The target is the molybdopterin synthase sulfur carrier subunit from Euryarchaeota.

Target sequence: MSVKIRFFARFRELLGTDVLATPAPGMTLSGLVKDVAGENKEGYDAIFDEQGAFREFVILMRNTKRVDTADAEKILVTDGDEVAVFPPVAGG

Starting nanobody, numbered sequentially: EVKLVESGGGLVQPGGSLRLSCAASGFYLRYRENAWYRQTPGKQRDLVADIDRDGSTEYGDSVKGRFTISRDNTKNTVYLQMNSLKPEDTAVYYCTAKSRYERGGRDPQQSWGQGTQVTVSS

Modelled complex:
């Protein structure tokens, strides 16, 4: 399974872009973003709070469609997914 | 920035024990593969112990049954418990962390600490 993750604006500066992941079946959208972001503490902490929830106003996109971050734990990634993570517009 | 700092090395008699610590900063340990390597002068670095992100462990043949790698994600620290030490275990021990992801076309990176000396001698 192949999934691409792109980070934008300050998230891009912290985590890079065009991250290529090969997750096992059953990986959730939130689980994948955490796994990729956790390799940089500042990047992880900019996206997720101390409880591991997406911070307020983080924008999550899957295949060009916005996803409510509260639902990201319930969404399984599929082969060929493109995931984009944006900071808040006012914080950009 | 990813940074690894080893501690706990020293001089110990054969049959003794030491516990090495590796404090990590700049990343969360649970999201990288972590390992201990050792090196004696004039030789290549040898794998001692490895702990993957899921907690799976692997050991070099010469240390299996005597050394234990573990990780405390709360303290962001990886450990190597070394028991039944032998003179052959004398080396500089290095902690590592390896990225799992290609980013912007760049290969995953492996970070190394500066090392801690372990000397097993009478």
């Amino acid at each position: 399974m192949s999934v691409k993750i792109r980070f934008f604006a300050r998230f891009r500066e912290l985590l890079g872009t065009d991250v290529l992941a090969t997750p096992a079946p059953g990986m959730t959208l939130s689980g994948l973003v955490k796994d990729v972001a956790g390799e940089n503490k500042e990047g992880y902490d900019a996206i997720f709070d101390e409880q591991g929830a997406f911070r307020e106003f983080v924008i999550l996109m899957r295949n060009t469609k916005r996803v409510d971050t509260a639902d990201a734990e319930k969404i399984l990634v599929t082969d060929g997914d493109e995931v984009a993570v944006f900071p808040p517009v006012a914080g950009g | 920035e990813v940074k690894l700092v080893e501690s706990g090395g020293g001089l110990v008699q054969p049959g003794g024990s030491l516990r090495l610590s590796c404090a990590a900063s700049g990343f969360y340990l649970r999201y990288r593969e972590n390992a201990w390597y050792r090196q004696t002068p004039g030789k290549q670095r040898d794998l001692v112990a490895d702990i993957d992100r899921d907690g799976s462990t692997e050991y070099g043949d010469s240390v299996k049954g005597r050394f234990t790698i573990s990780r405390d994600n709360t303290k962001n620290t990886v450990y190597l418990q070394m028991n039944s030490l032998k003179p052959e275990d004398t080396a500089v021990y290095y902690c590592t962390a390896k990225s799992r992801y290609e980013r912007g076309g760049r290969d995953p990176q492996q970070s190394w600490g500066q090392g801690t000396q372990v000397t097993v001698s009478s």

All structures and binding outcomes here are computed predictions, not measurements.

## Round 1

Q: What do the binder mutations Tyr28Arg in CDR1 and Tyr101Lys in CDR3 do?

A: They rank far worse. Tyr28 originally lies against target Lys41, Tyr44 and Asp45, while Tyr101 covers a patch including target Val19, Ala21 and Val36. The variant has no reliable placement, perhaps because flexible cations replace packed rings poorly.

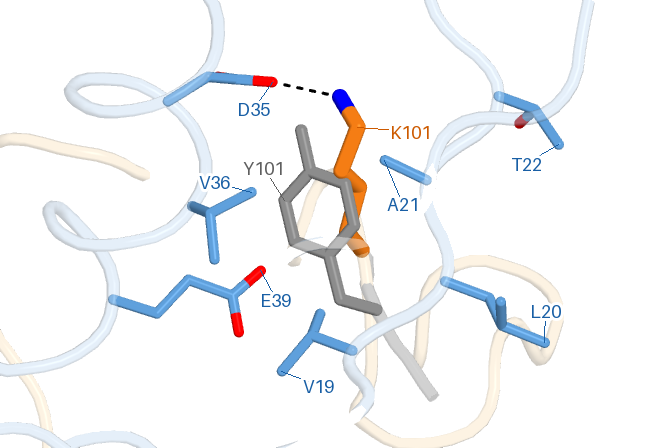
Tyr101Lys near target Val19, Ala21 and Val36, with the old side chain gray, the new orange and the target blue. Throughout, dashed lines are the polar contacts of just the one model drawn; the description keeps to bonds found in a majority of the models.

## Round 2

Q: How do Tyr31Gln and Arg32His in CDR1 fare?

A: The pair is computed to be unfavorable. Tyr31 rests on the target helix around Asp35 and Gly38, and Arg32 hydrogen-bonds to target Glu39's backbone. Shorter replacements may not reach, though their positions are uncertain.

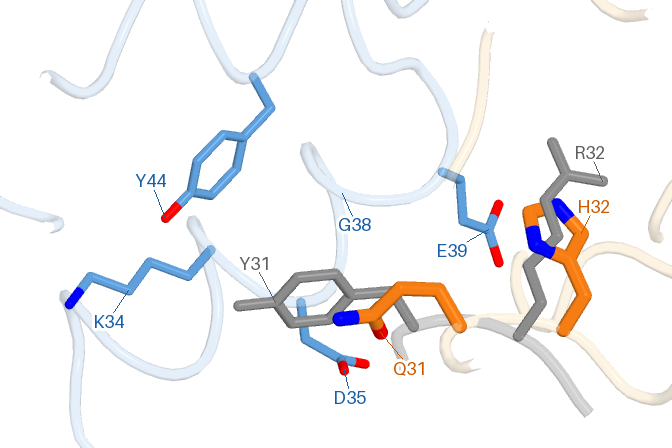
Tyr31Gln and Arg32His beside target Asp35, Gly38 and Glu39.

## Round 3

Q: What follows from Ser99Arg and Tyr101Arg in CDR3?

A: A predicted loss. Ser99 hydrogen-bonds to target Glu39, which Tyr101 also touches. Despite that nearby acid, the variant finds no dependable fit, suggesting that opposite charge alone is insufficient.

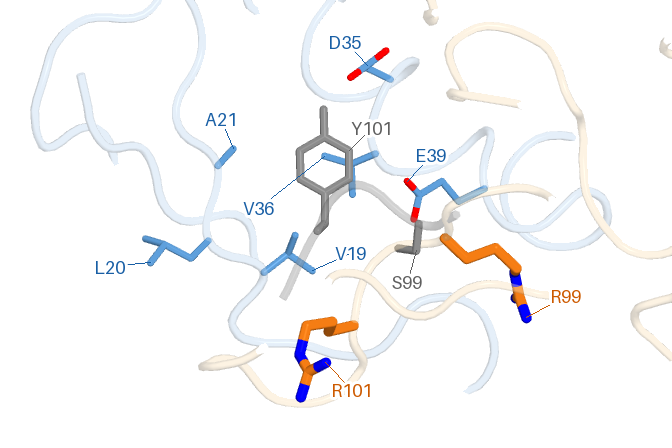
Ser99Arg and Tyr101Arg overlaid on the earlier pose, near target Asp35 and Glu39.

## Round 4

Q: What about Phe27Tyr and Tyr28Phe in CDR1, with Gly104Asn in CDR3?

A: The trio ranks better and becomes the working design. Residue 27 still touches target Glu39. Phe28 gives up target Asp45, including a hydrogen bond, but packs against Gly38, Lys41 and Tyr44. Asn104 extends glycine's hydrogen bonding from target Thr17 to the backbone of Asp18, possibly securing the loop along that strand. The credit cannot be divided.

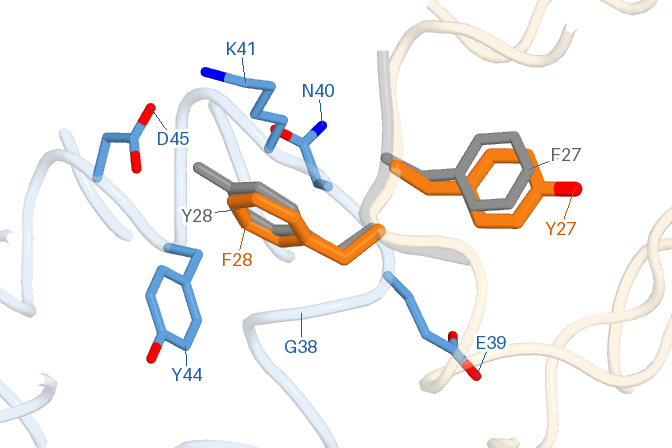
Phe27Tyr and Tyr28Phe near target Glu39, Lys41 and Tyr44.

## Round 5

Q: How do Tyr27Asp and Arg30Val in CDR1 combine with Arg103Lys in CDR3?

A: They are predicted to be very harmful, and the binding arrangement becomes uncertain. Arg103 forms a salt bridge with target Glu39 and hydrogen-bonds to the backbones of Leu15 and Val36, a network lysine probably cannot reproduce. Asp27 may also repel Glu39. Arg30 has no stable contact to lose.

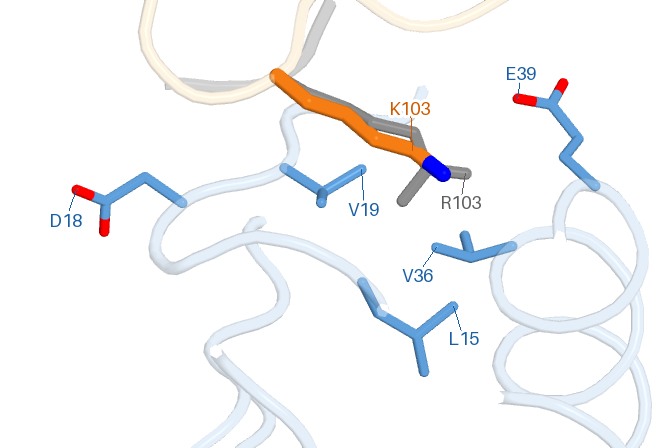
Arg103Lys among target Leu15, Val36 and Glu39.

## Round 6

Q: What happens with Tyr31Asp, Arg32Lys and, in CDR3, Glu102Asp?

A: A large predicted loss, with no trustworthy placement. Replacing the ring beside target Asp35 with an acid may cause repulsion. Arg32's hold on target Glu39 and Glu102's on target Leu20 could also suffer.

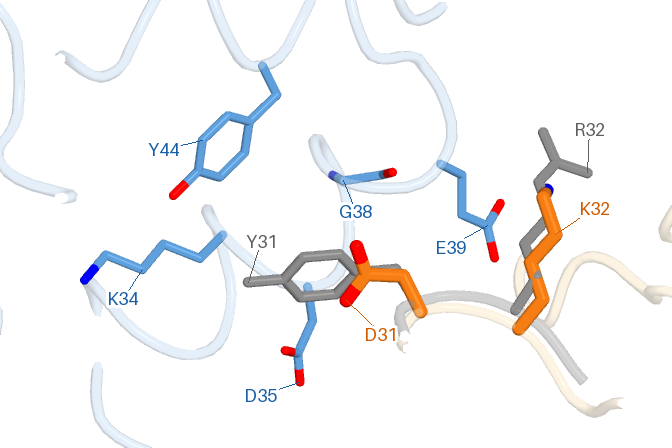
Tyr31Asp and Arg32Lys near target Asp35 and Glu39.

## Round 7

Q: How do Tyr101His and Asp107Pro in CDR3 fare?

A: They are computed to be favorable and are carried forward. His101 keeps tyrosine's packing partners and restores a hydrogen bond to target Asp35 that the working design lacks. A compact polar ring seems suited to this acid-rimmed hydrophobic patch. Residue 107 makes no lasting contact either way, though proline might stiffen the loop.

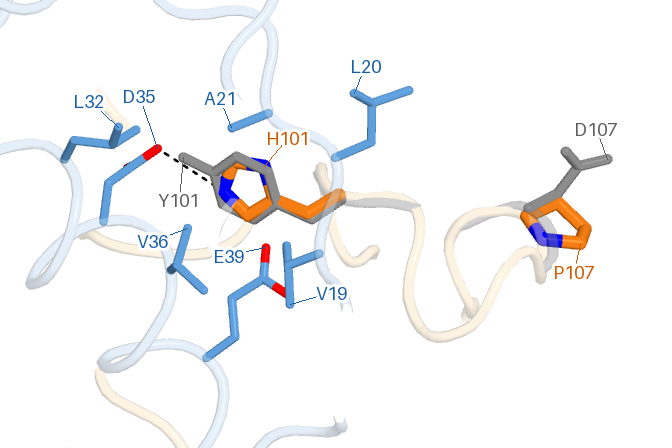
Tyr101His and Asp107Pro, with target Val19, Asp35 and Val36.

## Round 8

Q: What do Phe28His and Asn104Thr do?

A: This variant ranks far worse. His28 keeps its backbone bond to target Gly38 but stops packing there. Thr104 holds target Asp18 but releases Thr17, and binder Glu102 loses its packing against target Leu20. These small losses may add up.

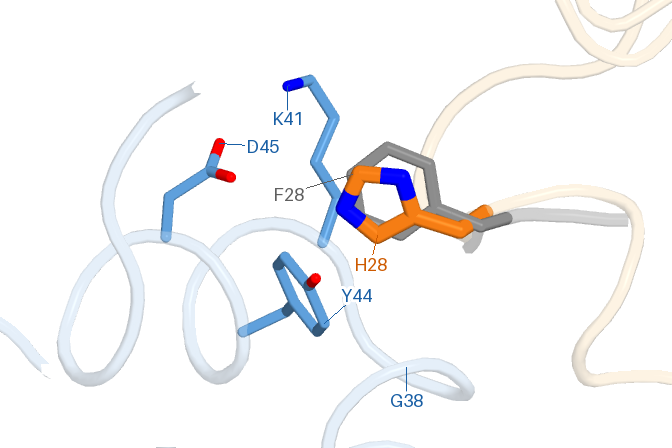
Phe28His beside target Gly38, Lys41 and Tyr44.

## Round 9

Q: What comes of Gly26Tyr and Phe28Gly in CDR1, with Glu102Met?

A: The set is computed to be highly unfavorable. The original residues form backbone hydrogen bonds with target Lys41, Gly38 and Leu20, respectively, whereas the variant cannot be placed reliably. Crowding at 26 and removal of the ring at 28 are plausible causes.

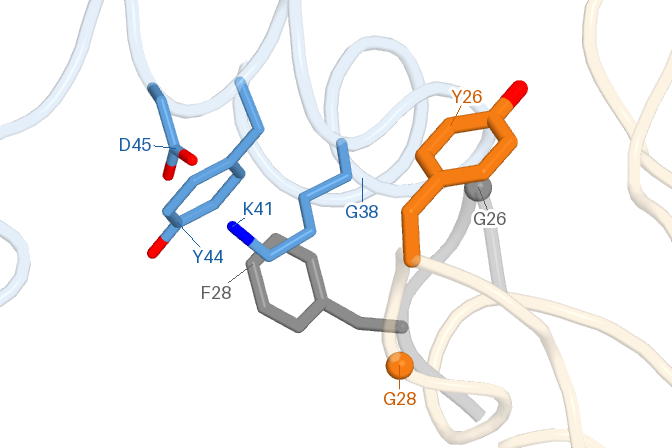
Gly26Tyr and Phe28Gly overlaid on the earlier pose, near target Lys41 and Tyr44.

## Round 10

Q: How does the design respond to Tyr31Phe and His101Ile?

A: With a large predicted loss. Phe31 retains tyrosine's contacts, but Ile101 loses target Ala21 and Asp35, and its side chain cannot hydrogen-bond. Binder Asn104 also lets go of target Asp18. The contacts point toward position 101 without isolating it.

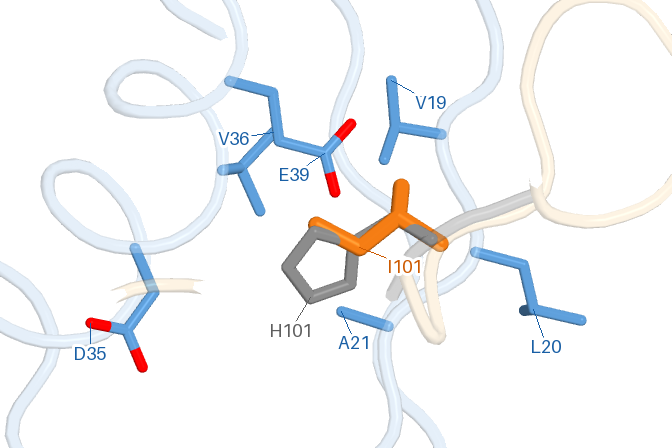
His101Ile near target Val19, Ala21 and Asp35.

## Round 11

Q: What about Tyr31Ser with Asn104Leu?

A: Together they rank far worse. Ser31 bonds to target Asp35's backbone but no longer reaches Lys34 or Tyr44. Leu104 keeps its backbone bond to target Asp18 while losing Thr17. Binder His101 also parts from target Asp35 and Glu39, so the disturbance appears to spread.

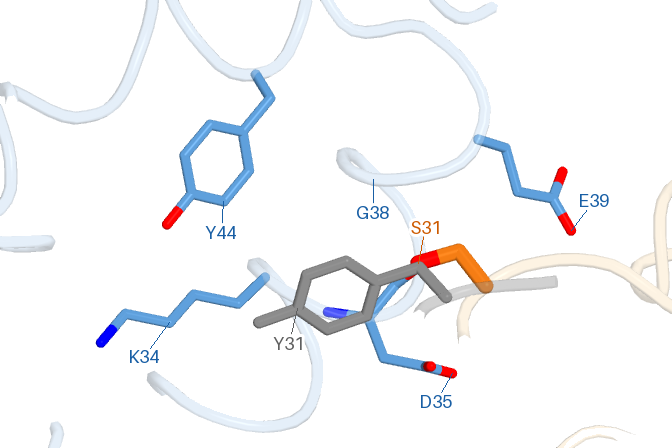
Tyr31Ser beside target Lys34, Asp35 and Tyr44.

## Round 12

Q: What is the effect of Tyr27Asn and Ser99Pro?

A: They are predicted to be harmful. Asn27 leaves target Glu39 for Asn40 and Lys41, while Pro99 touches Glu39 without serine's hydrogen bond. Binder Gly26 and Phe28 lose their backbone bonds to the target, suggesting that CDR1 shifts.

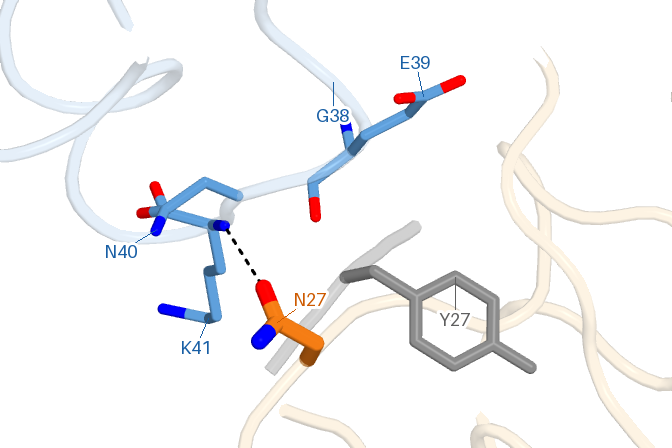
Tyr27Asn near target Glu39, Asn40 and Lys41.

## Round 13

Q: How do Tyr31Asp and Glu102Ile fare?

A: They rank far worse, leaving no dependable model of the complex. Tyr31 lies on the target helix, and Glu102 against target Leu20. As in round 6, trading a ring for an acid near target Asp35 is a likely problem.

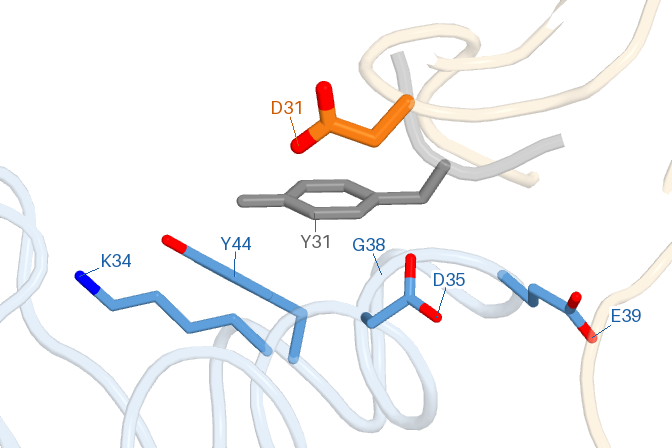
Tyr31Asp overlaid on the earlier pose, near target Lys34 and Asp35.

## Round 14

Q: What follows from Tyr27His and Tyr31Val?

A: The predicted loss is large. His27 still touches target Glu39. Val31 gains Glu39 but loses target Lys34 and Tyr44, and binder His101 stops packing against target Asp35. Valine may be too short to span this surface.

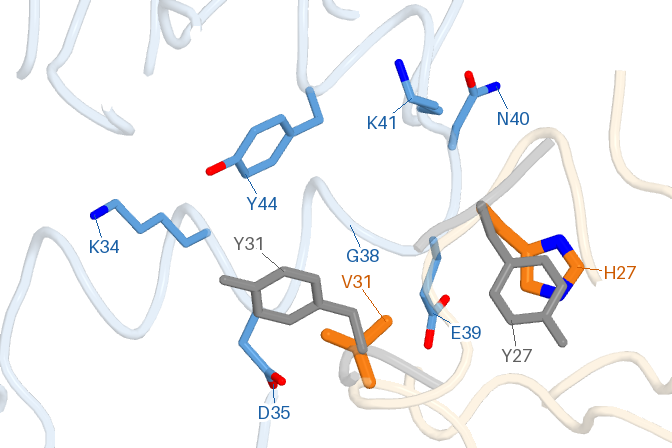
Tyr27His and Tyr31Val near target Lys34, Glu39 and Tyr44.

## Round 15

Q: What happens with Glu102Ile and Gln110Arg in CDR3?

A: Predicted to be helpful, the pair joins the working design. Ile102 preserves the backbone bond and packing with target Leu20, and a nonpolar, strand-favoring residue plausibly suits that neighbor. Binder His101 trades packing against target Asp35 for a bond to its backbone. Neither residue at 110 makes steady contact, though both mutations add net positive charge against an acidic site. This also implicates Tyr31Asp in round 13.

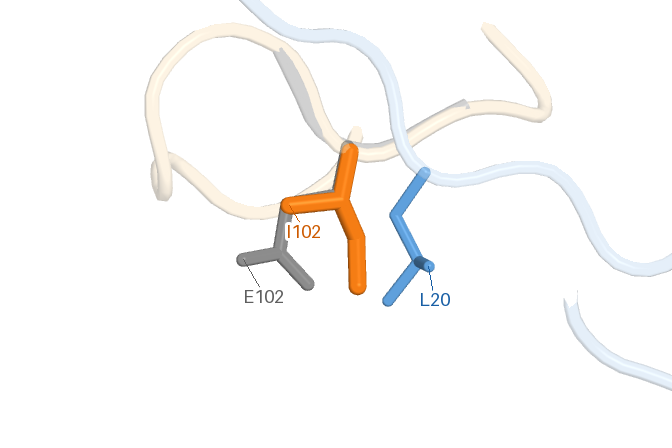
Glu102Ile beside target Leu20.

## Round 16

Q: What do Tyr27Phe and Tyr31His do?

A: They are computed to be strongly unfavorable. Phe27 stays against target Glu39. His31 gains a hydrogen bond to target Asp35 but loses Lys34, while binder His101 loses its bond to Asp35's backbone. The new bond apparently cannot compensate.

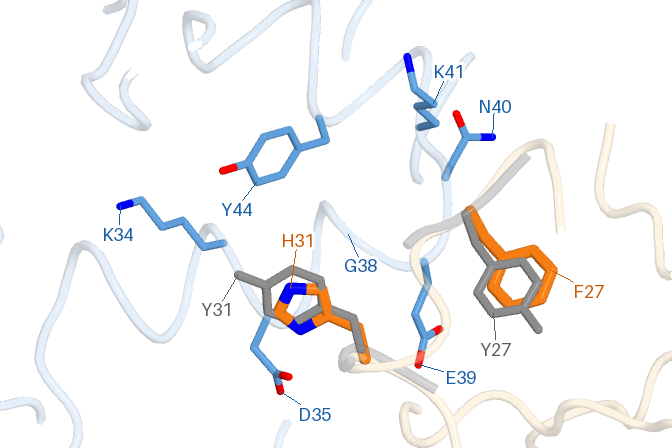
Tyr27Phe and Tyr31His near target Lys34, Asp35 and Glu39.

## Round 17

Q: How does Arg53Thr in CDR2 combine with His101Ile?

A: The combination ranks far worse. Both original side chains engage target Asp35, Arg53 by a salt bridge and His101 by hydrogen bonding. The variant has no convincing placement, possibly because that acid loses both partners.

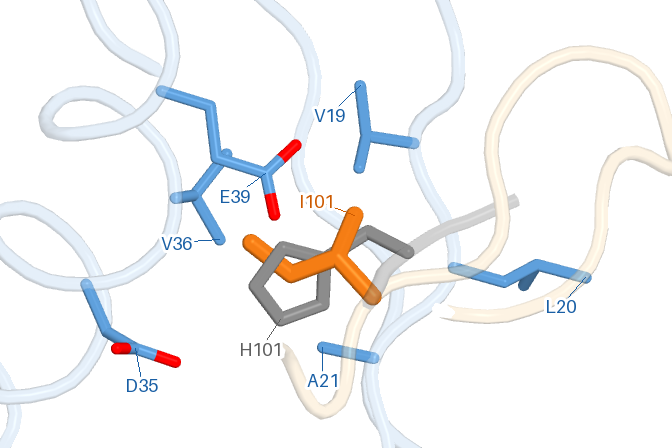
His101Ile among target Val19, Asp35 and Val36.

## What the predictions favor

The best design comes from round 15 and ranks far better than the start. It carries Phe27Tyr, Tyr28Phe, Tyr101His, Glu102Ile, Gly104Asn, Asp107Pro and Gln110Arg.

Final sequence: EVKLVESGGGLVQPGGSLRLSCAASGYFLRYRENAWYRQTPGKQRDLVADIDRDGSTEYGDSVKGRFTISRDNTKNTVYLQMNSLKPEDTAVYYCTAKSRHIRNGRPPQRSWGQGTQVTVSS

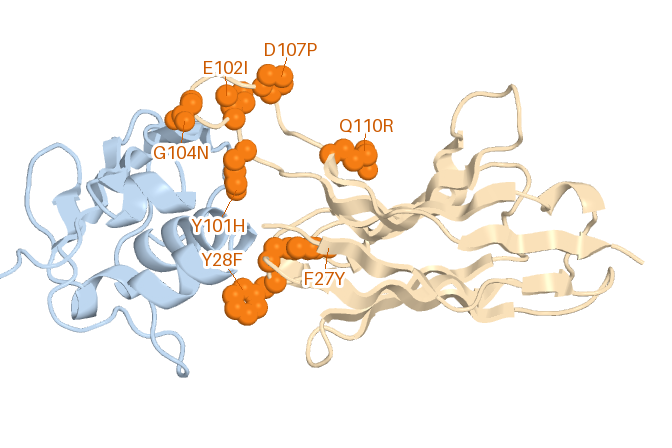
The final complex, with the target pale blue, the binder pale orange and mutated side chains as orange spheres.

Because every round combines mutations, individual preferences are inferences. On the target's helical surface, the predictions favor aromatic CDR1 residues: Tyr27 against target Glu39, Phe28 against Gly38, Lys41 and Tyr44, and Tyr31 across Lys34, Asp35 and Gly38.

They also favor well-placed polar partners for the target's acids: binder Arg53 and His101 for Asp35, and binder Arg32, Ser99 and Arg103 for Glu39. From target Thr17 to Leu20, they favor backbone pairing, with nonpolar Ile102 and hydrogen-bonding Asn104 on the binder.

The predictions disfavor combinations that put small or charged residues at 28, replace Tyr31, place lysine, arginine or isoleucine at 101, or remove the arginines at 32, 53 and 103.